Q: What are the two sequences?

A: The target is a CheW-like domain-containing protein from Cyanophyceae, possibly a single domain of it: MITDYFCCQLRQSVKVLFPLESTEEVISLAYEEICPVPGVSASLIGVVNQRGKLLWVLELSDLLQIEPDKKNRRSPDTLTLLVLSGNHNSEQQVGCVISHLEGIISVDLTVQSLISDSTLAWKELKTNSIVLDNEKHTLIDVQAVLQNIFNLEPSNV

The starting design is a 64-residue minibinder: QIDAAQEFILRSVRESGDKEAIKTFIKNLKKQLPEIIAFGASEEVIEAFKDLIEELEDILEELQ

Predicted structure:
Amino acid sequence: MITDYFCCQLRQSVKVLFPLESTEEVISLAYEEICPVPGVSASLIGVVNQRGKLLWVLELSDLLQIEPDKKNRRSPDTLTLLVLSGNHNSEQQVGCVISHLEGIISVDLTVQSLISDSTLAWKELKTNSIVLDNEKHTLIDVQAVLQNIFNLEPSNV
Amino acid sequence: QIDAAQEFILRSVRESGDKEAIKTFIKNLKKQLPEIIAFGASEEVIEAFKDLIEELEDILEELQ
């Protein structure tokens, strides 16, 4: 069974894979377009207006507890968002900040050795990793991310 | 009819209780309304945006 993924980098050149079917689009926006919302975790930067609809903006690196890059003292002027959506019947979406979009890759998970991450944050997000071309790639469970952000029940879908 | 993103906004704002941050957020949303209208958003989208602003203003009044 072969699955297509968006391959992206987060902070510290961490490579992550998003299931292609759980992605809606890629958006480029100015950081200043994001409106902070009071009362949320620091991982949620705020909301952005997309054609009159508000989209939550998530810094996934913060949620995964990936340390900031040393050279970056300020937020970049332009952000790249990968818009994630839950299951087929969900309108729950989040714009996930990424550092770099590498492209689409195809992976046959049946021939891969899955590596479980040891950190509590990564376990709660149900992340697993694989090695491709001698590099670790972290598989993102989009439903688990959405549940973590919005406090949704894991089995109510 | 409030979608999941708006429902979470309202819950977060109410739980924060931060009057000044809420005022700033409302001001930011109000600045965007003319752009949404000029973009040609549907009447349903415009009305939903105004309704969100009104609900935020109600929360702010409850904190007064």

Q: Where do they meet?

A: The binder's three helices meet a largely nonpolar site. On the target, it includes a loop running from Cys35 to Val40, strand residues Val47, Asn49, Leu54 and Trp56, a turn at Arg51 and Gly52, and helical Ile149 and Phe150. All structures and effects here are computed, not measured, with each effect drawn from comparing the scores of predicted interfaces. Each variant is compared with the working design, meaning the best so far.

Q: What does Ala5Ser do in the binder's first helix?

A: It ranks about level, so Ala5 stays. Both residues hydrogen-bond to the target's Trp56 through the backbone. That bond needs no particular side chain, and serine is probably small enough to leave it undisturbed.

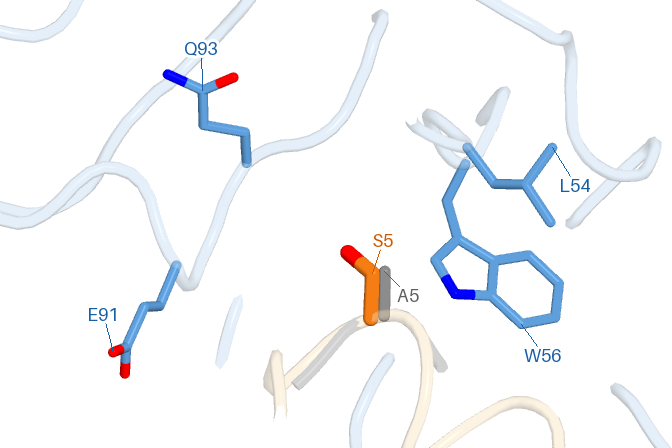
Ala5Ser near the target's Leu54, Trp56 and Glu91, with the old side chain gray, the new one orange and target residues blue. Each close-up shows one of several predicted models, with close polar atoms joined by dashes; the text counts only contacts that most of the models share.

Q: And Phe49Gln, in the binder's third helix?

A: Predicted affinity is far lower. Phenylalanine rests on the target's Leu54, whereas glutamine only grazes the target's Asn49. The binder also loses Ala5's hydrogen bond, Ile9's contact with target Leu54 and Ile36's with target Asn49. Losses across all three helices suggest that the ring supports the whole binding face.

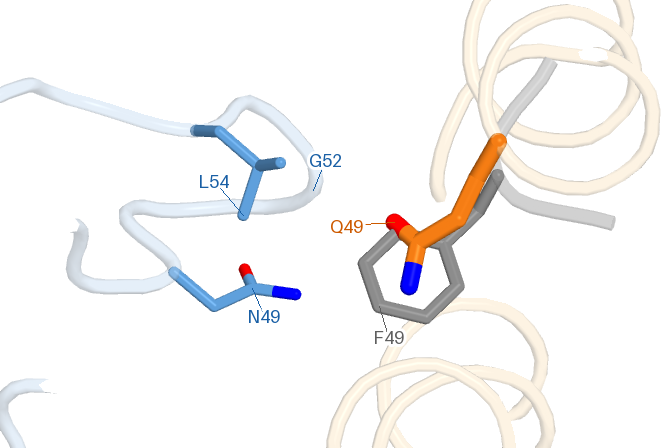
Phe49Gln with the target's Asn49, Gly52 and Leu54.

Q: How does Ala4Leu fare, near the start of the first helix?

A: The score is essentially unchanged, and alanine is retained. Either side chain lies against the target's Gln92. The extra nonpolar bulk finds no new partner and apparently has little to gain from this polar neighbor.

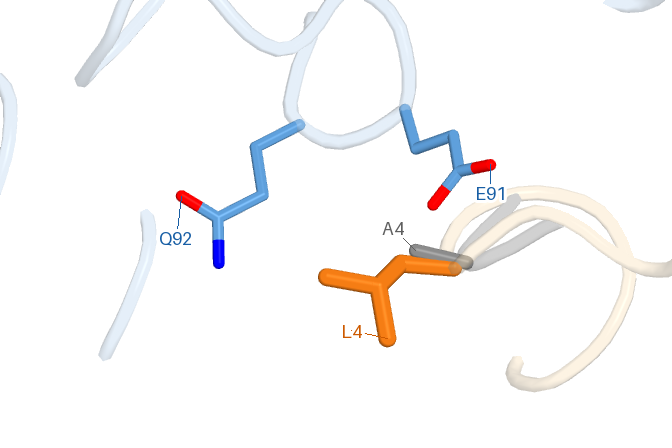
Ala4Leu beside the target's Glu91 and Gln92.

Q: What about Ala21Met in the second helix?

A: It is computed to be unfavorable. Methionine touches the target's Pro38 just as alanine does, so the contacts don't explain the drop. A long, flexible side chain may fit poorly where a methyl group suffices.

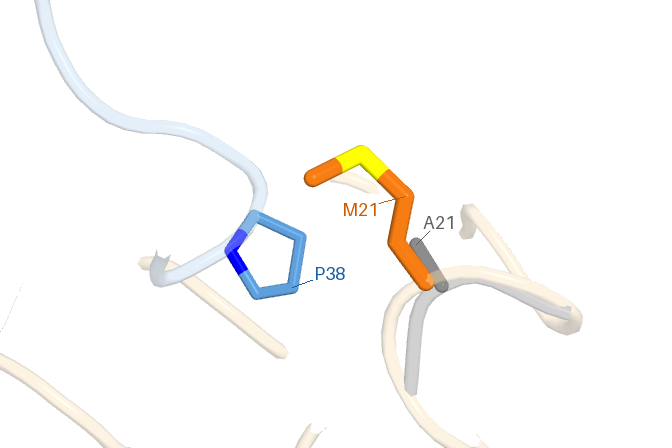
Ala21Met next to the target's Pro38.

Q: What happens with Ala5Ile?

A: It is inferior by the score. Isoleucine presses against the target's Trp56, but the backbone hydrogen bond disappears. Binder Ile9 and Leu29 leave target Leu54, while binder Ser12 and Asn28 reach target Gly39 and Cys35, respectively. Since serine is tolerated here, the likely problem is size, with the branched side chain pushing the backbone away.

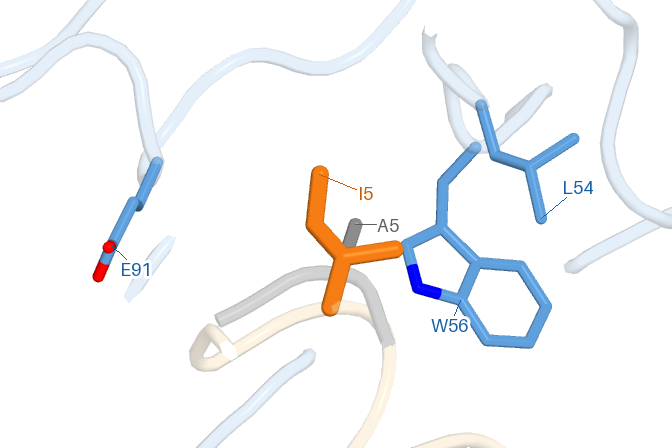
Ala5Ile with the target's Leu54, Trp56 and Glu91.

Q: How does Ser12Asn compare, midway along the first helix?

A: It ranks lower. Serine only skims the target loop from Val37 to Val40, while asparagine sits against Gly39 and Val40. Meanwhile, binder Phe8 loses target Val40, and binder Ile9 and Leu29 lose target Leu54. The larger polar group may nudge the helix out of its preferred position.

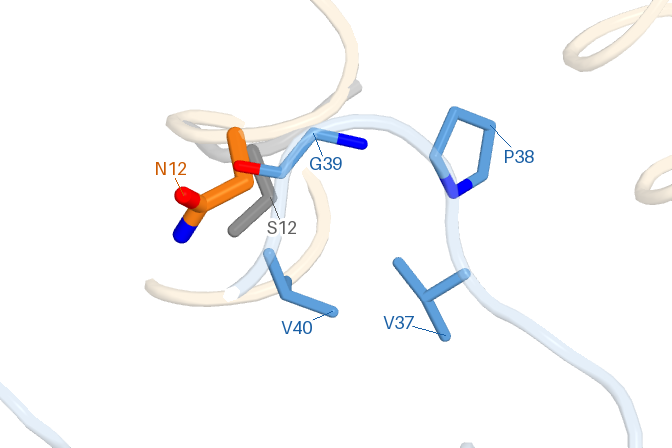
Ser12Asn alongside the target's Val37, Pro38, Gly39 and Val40.

Q: What is the effect of Phe39Glu in the binder's second helix?

A: It is computed to be neutral, and phenylalanine stays. The ring lies against the target's Arg51, but glutamate makes no lasting contact, despite carrying the opposite charge to arginine. The ring's contact therefore seems to contribute little.

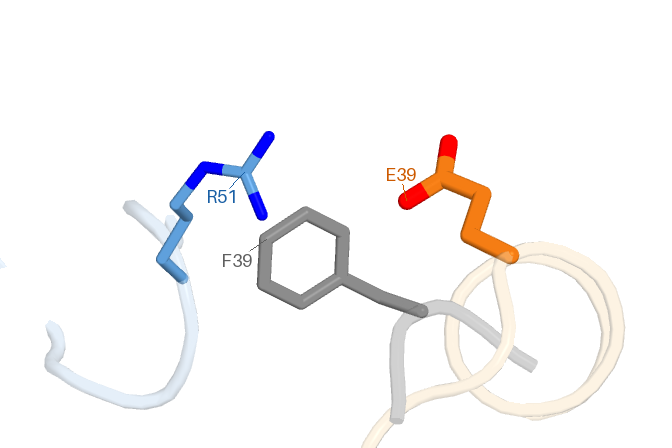
Phe39Glu near the target's Arg51.

Q: And Phe49Met in the third helix?

A: It ranks far lower. Methionine keeps the contact with the target's Leu54, although binder Ile9 loses it and binder Ser12 gains target Gly39. These modest shifts hardly account for so large a drop. Taken with the glutamine result, it suggests that this position needs phenylalanine's broad, rigid shape as well as its nonpolar character.

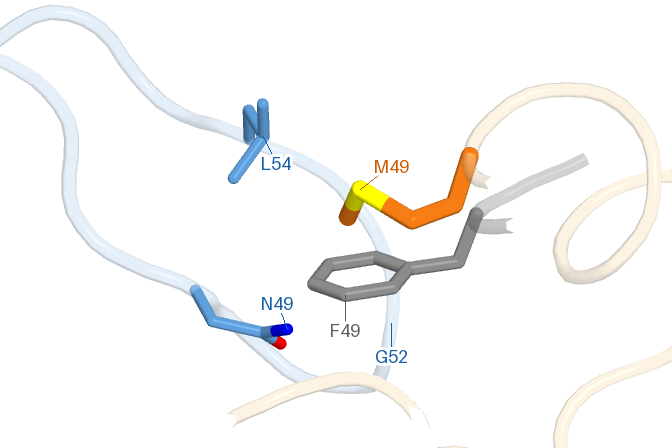
Phe49Met with the target's Asn49, Gly52 and Leu54.

Q: What does Phe39Ile do?

A: Predicted affinity is about the same, so the change is not adopted. Isoleucine takes over the contact with the target's Arg51, and binder Asp3 comes near the similarly charged target Glu91. With aromatic, aliphatic and acidic residues ranking alike, binder position 39 looks permissive.

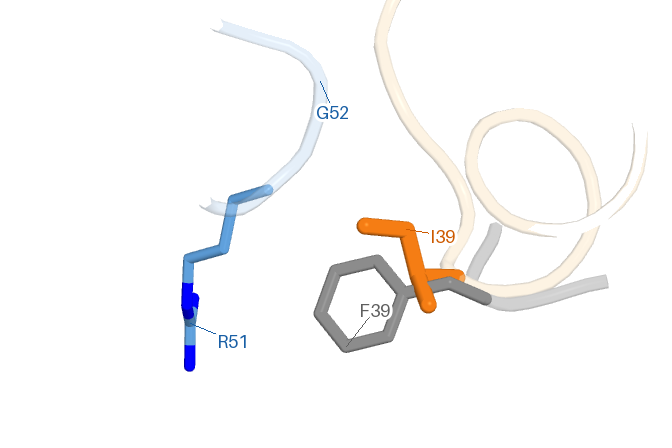
Phe39Ile beside the target's Arg51 and Gly52.

Q: What about Ser16Tyr, at the far end of the first helix?

A: It is markedly inferior by the score. Serine touches the target's Pro38, while tyrosine lands on neighboring Gly39. Binder Asn28 gains target Cys35, but binder Phe25 loses target Val47, and binder Ile9 and Leu29 lose target Leu54. The ring is probably too large to sit by this loop without displacing the binder.

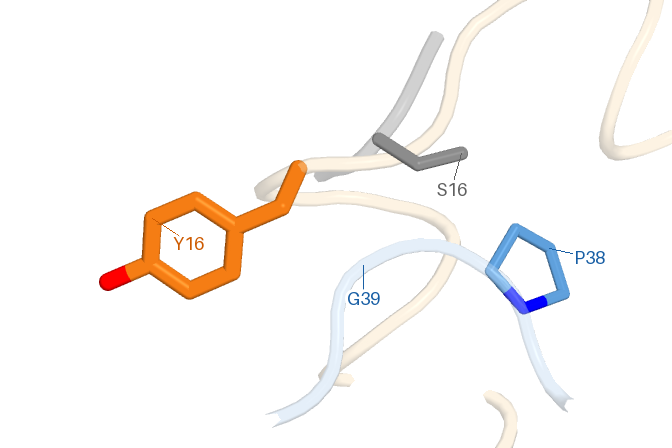
Ser16Tyr with the target's Pro38 and Gly39.

Q: How does Phe8Leu fare in the first helix?

A: Predicted affinity is higher, and this variant becomes the working design. Phenylalanine contacts the target's Val40, Leu44, Trp56, Ile149 and Phe150, and leucine keeps only Trp56, Ile149 and Phe150. Binder Ala4 now reaches target Phe150, while binder Leu29 leaves target Leu54. The smaller nonpolar side chain may let the helix settle more comfortably, so that fit matters more than reach.

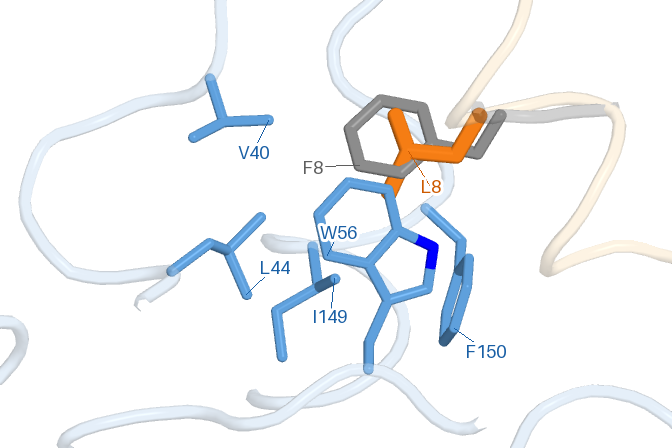
Phe8Leu among the target's Val40, Leu44, Trp56, Ile149 and Phe150.

Q: And Asn28Lys in the second helix?

A: It ranks level with the Leu8 design, which stands. Asparagine touches the target's Cys35 in that design, and so does lysine. A hydrogen bond from binder Arg11 to the backbone of target Phe150 is lost without evident cost, and the added charge finds no salt-bridge partner on the target.

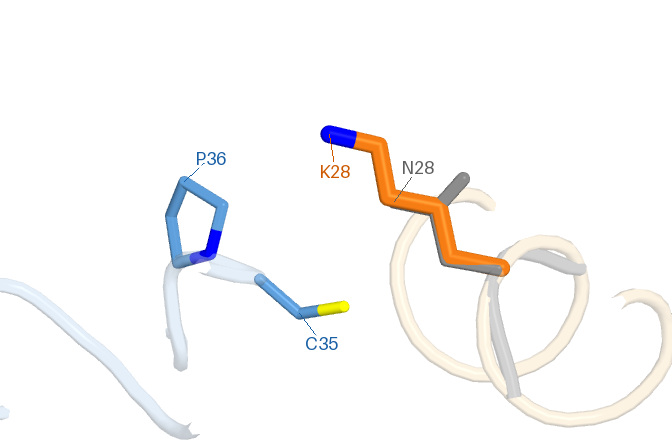
Asn28Lys near the target's Cys35 and Pro36.

Q: What happens with Phe25Lys, in the same helix?

A: It is computed to be strongly unfavorable. Phenylalanine covers the target's Cys35, Val37, Pro38 and Val47. With lysine, the complex cannot be placed reliably, so its contacts are unknown. A flexible, charged side chain is presumably a poor substitute for a ring on this nonpolar patch.

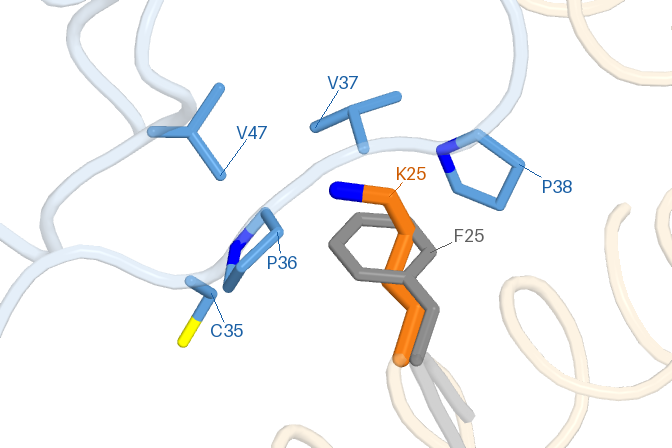
Phe25Lys, laid onto the earlier design's pose, with the target's Cys35, Pro36, Val37, Pro38 and Val47.

Q: How does Ser16Gly compare?

A: The score hardly moves, and serine remains. Glycine gives up the contact with the target's Pro38 and just brushes Gly39. Set beside tyrosine, this suggests that staying small matters more here than touching the proline.

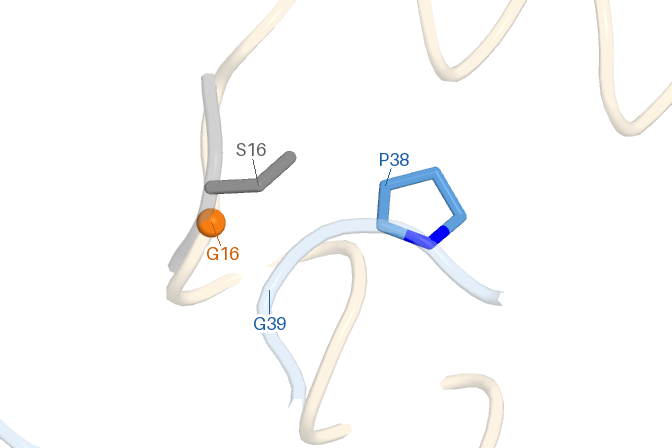
Ser16Gly beside the target's Pro38 and Gly39.

Q: What does Ile22Leu do in the second helix?

A: Predicted affinity is similar, so isoleucine stays. It rests on the target's Pro38 in the working design, while leucine scarcely reaches it, and binder Leu29 regains target Leu54. These shifts may offset each other, or both may be minor.

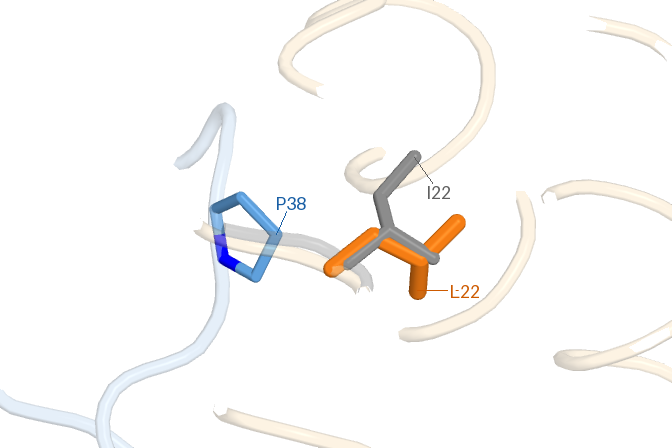
Ile22Leu next to the target's Pro38.

Q: What about Glu15Asp in the first helix?

A: It is equivalent by the score and is not carried forward. Neither residue holds a persistent contact with the target, so shortening the side chain while keeping its charge probably has little to disturb.

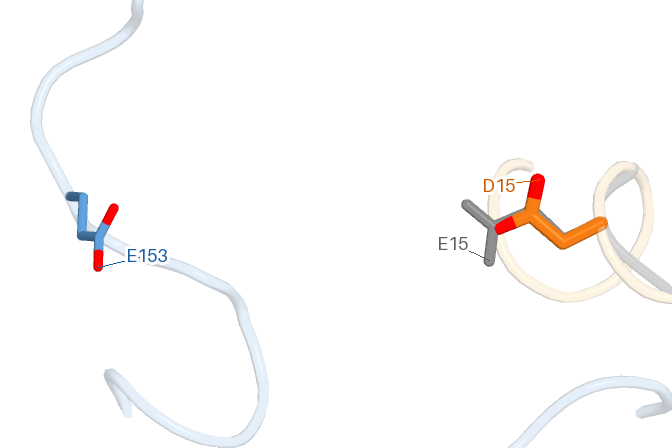
Glu15Asp with the target's Glu153.

Q: And Gln32Phe in the second helix?

A: It is superior by the score and joins Leu8 in the working design. Glutamine hydrogen-bonds to the target's Asn49, whereas phenylalanine spreads over Cys35, Val48, Asn49 and Leu54. Binder Phe25 trades target Val47 for Pro36, and binder Leu29 replaces Ile9 against target Leu54. Covering this mostly nonpolar surface seems to outweigh the hydrogen bond. Binder Ile9 also leaves target Leu54 in several lower-ranking variants, so that loss alone cannot explain them.

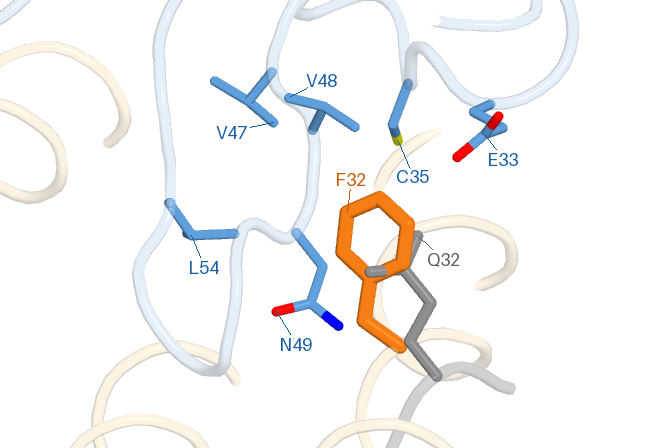
Gln32Phe among the target's Glu33, Cys35, Val47, Val48, Asn49 and Leu54.

Q: Which design ranks highest overall?

A: Phe8Leu/Gln32Phe ranks above the start and has a confidently predicted interface, though whether it really binds is unknown.

Its sequence is: QIDAAQELILRSVRESGDKEAIKTFIKNLKKFLPEIIAFGASEEVIEAFKDLIEELEDILEELQ

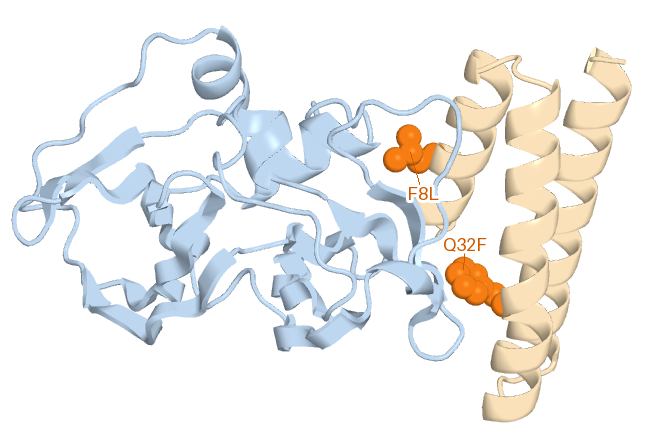
The final complex, with the target pale blue, the binder pale orange and the changed side chains, Leu8 and Phe32, as orange spheres.

Q: What does this target want from a binder?

A: The predictions favor well-fitted nonpolar side chains. Binder Phe25 covers the target loop from Cys35 to Pro38, binder Phe32 spans target Cys35, Val48, Asn49 and Leu54, and binder Phe49 rests on target Leu54. Each ring outranks the alternatives tried. Against the target's Trp56, Ile149 and Phe150, leucine is preferred to phenylalanine at binder position 8.

Small residues are favored at binder position 5, where the backbone bonds to target Trp56, and at binder positions 12, 16 and 21, along the target loop around Pro38. Binder positions 4, 15, 22, 28 and 39 tolerate the changes tried without gaining from them. The predictions argue against adding bulk at the small positions, putting lysine at binder position 25, or replacing the ring at binder position 49, even with nonpolar methionine.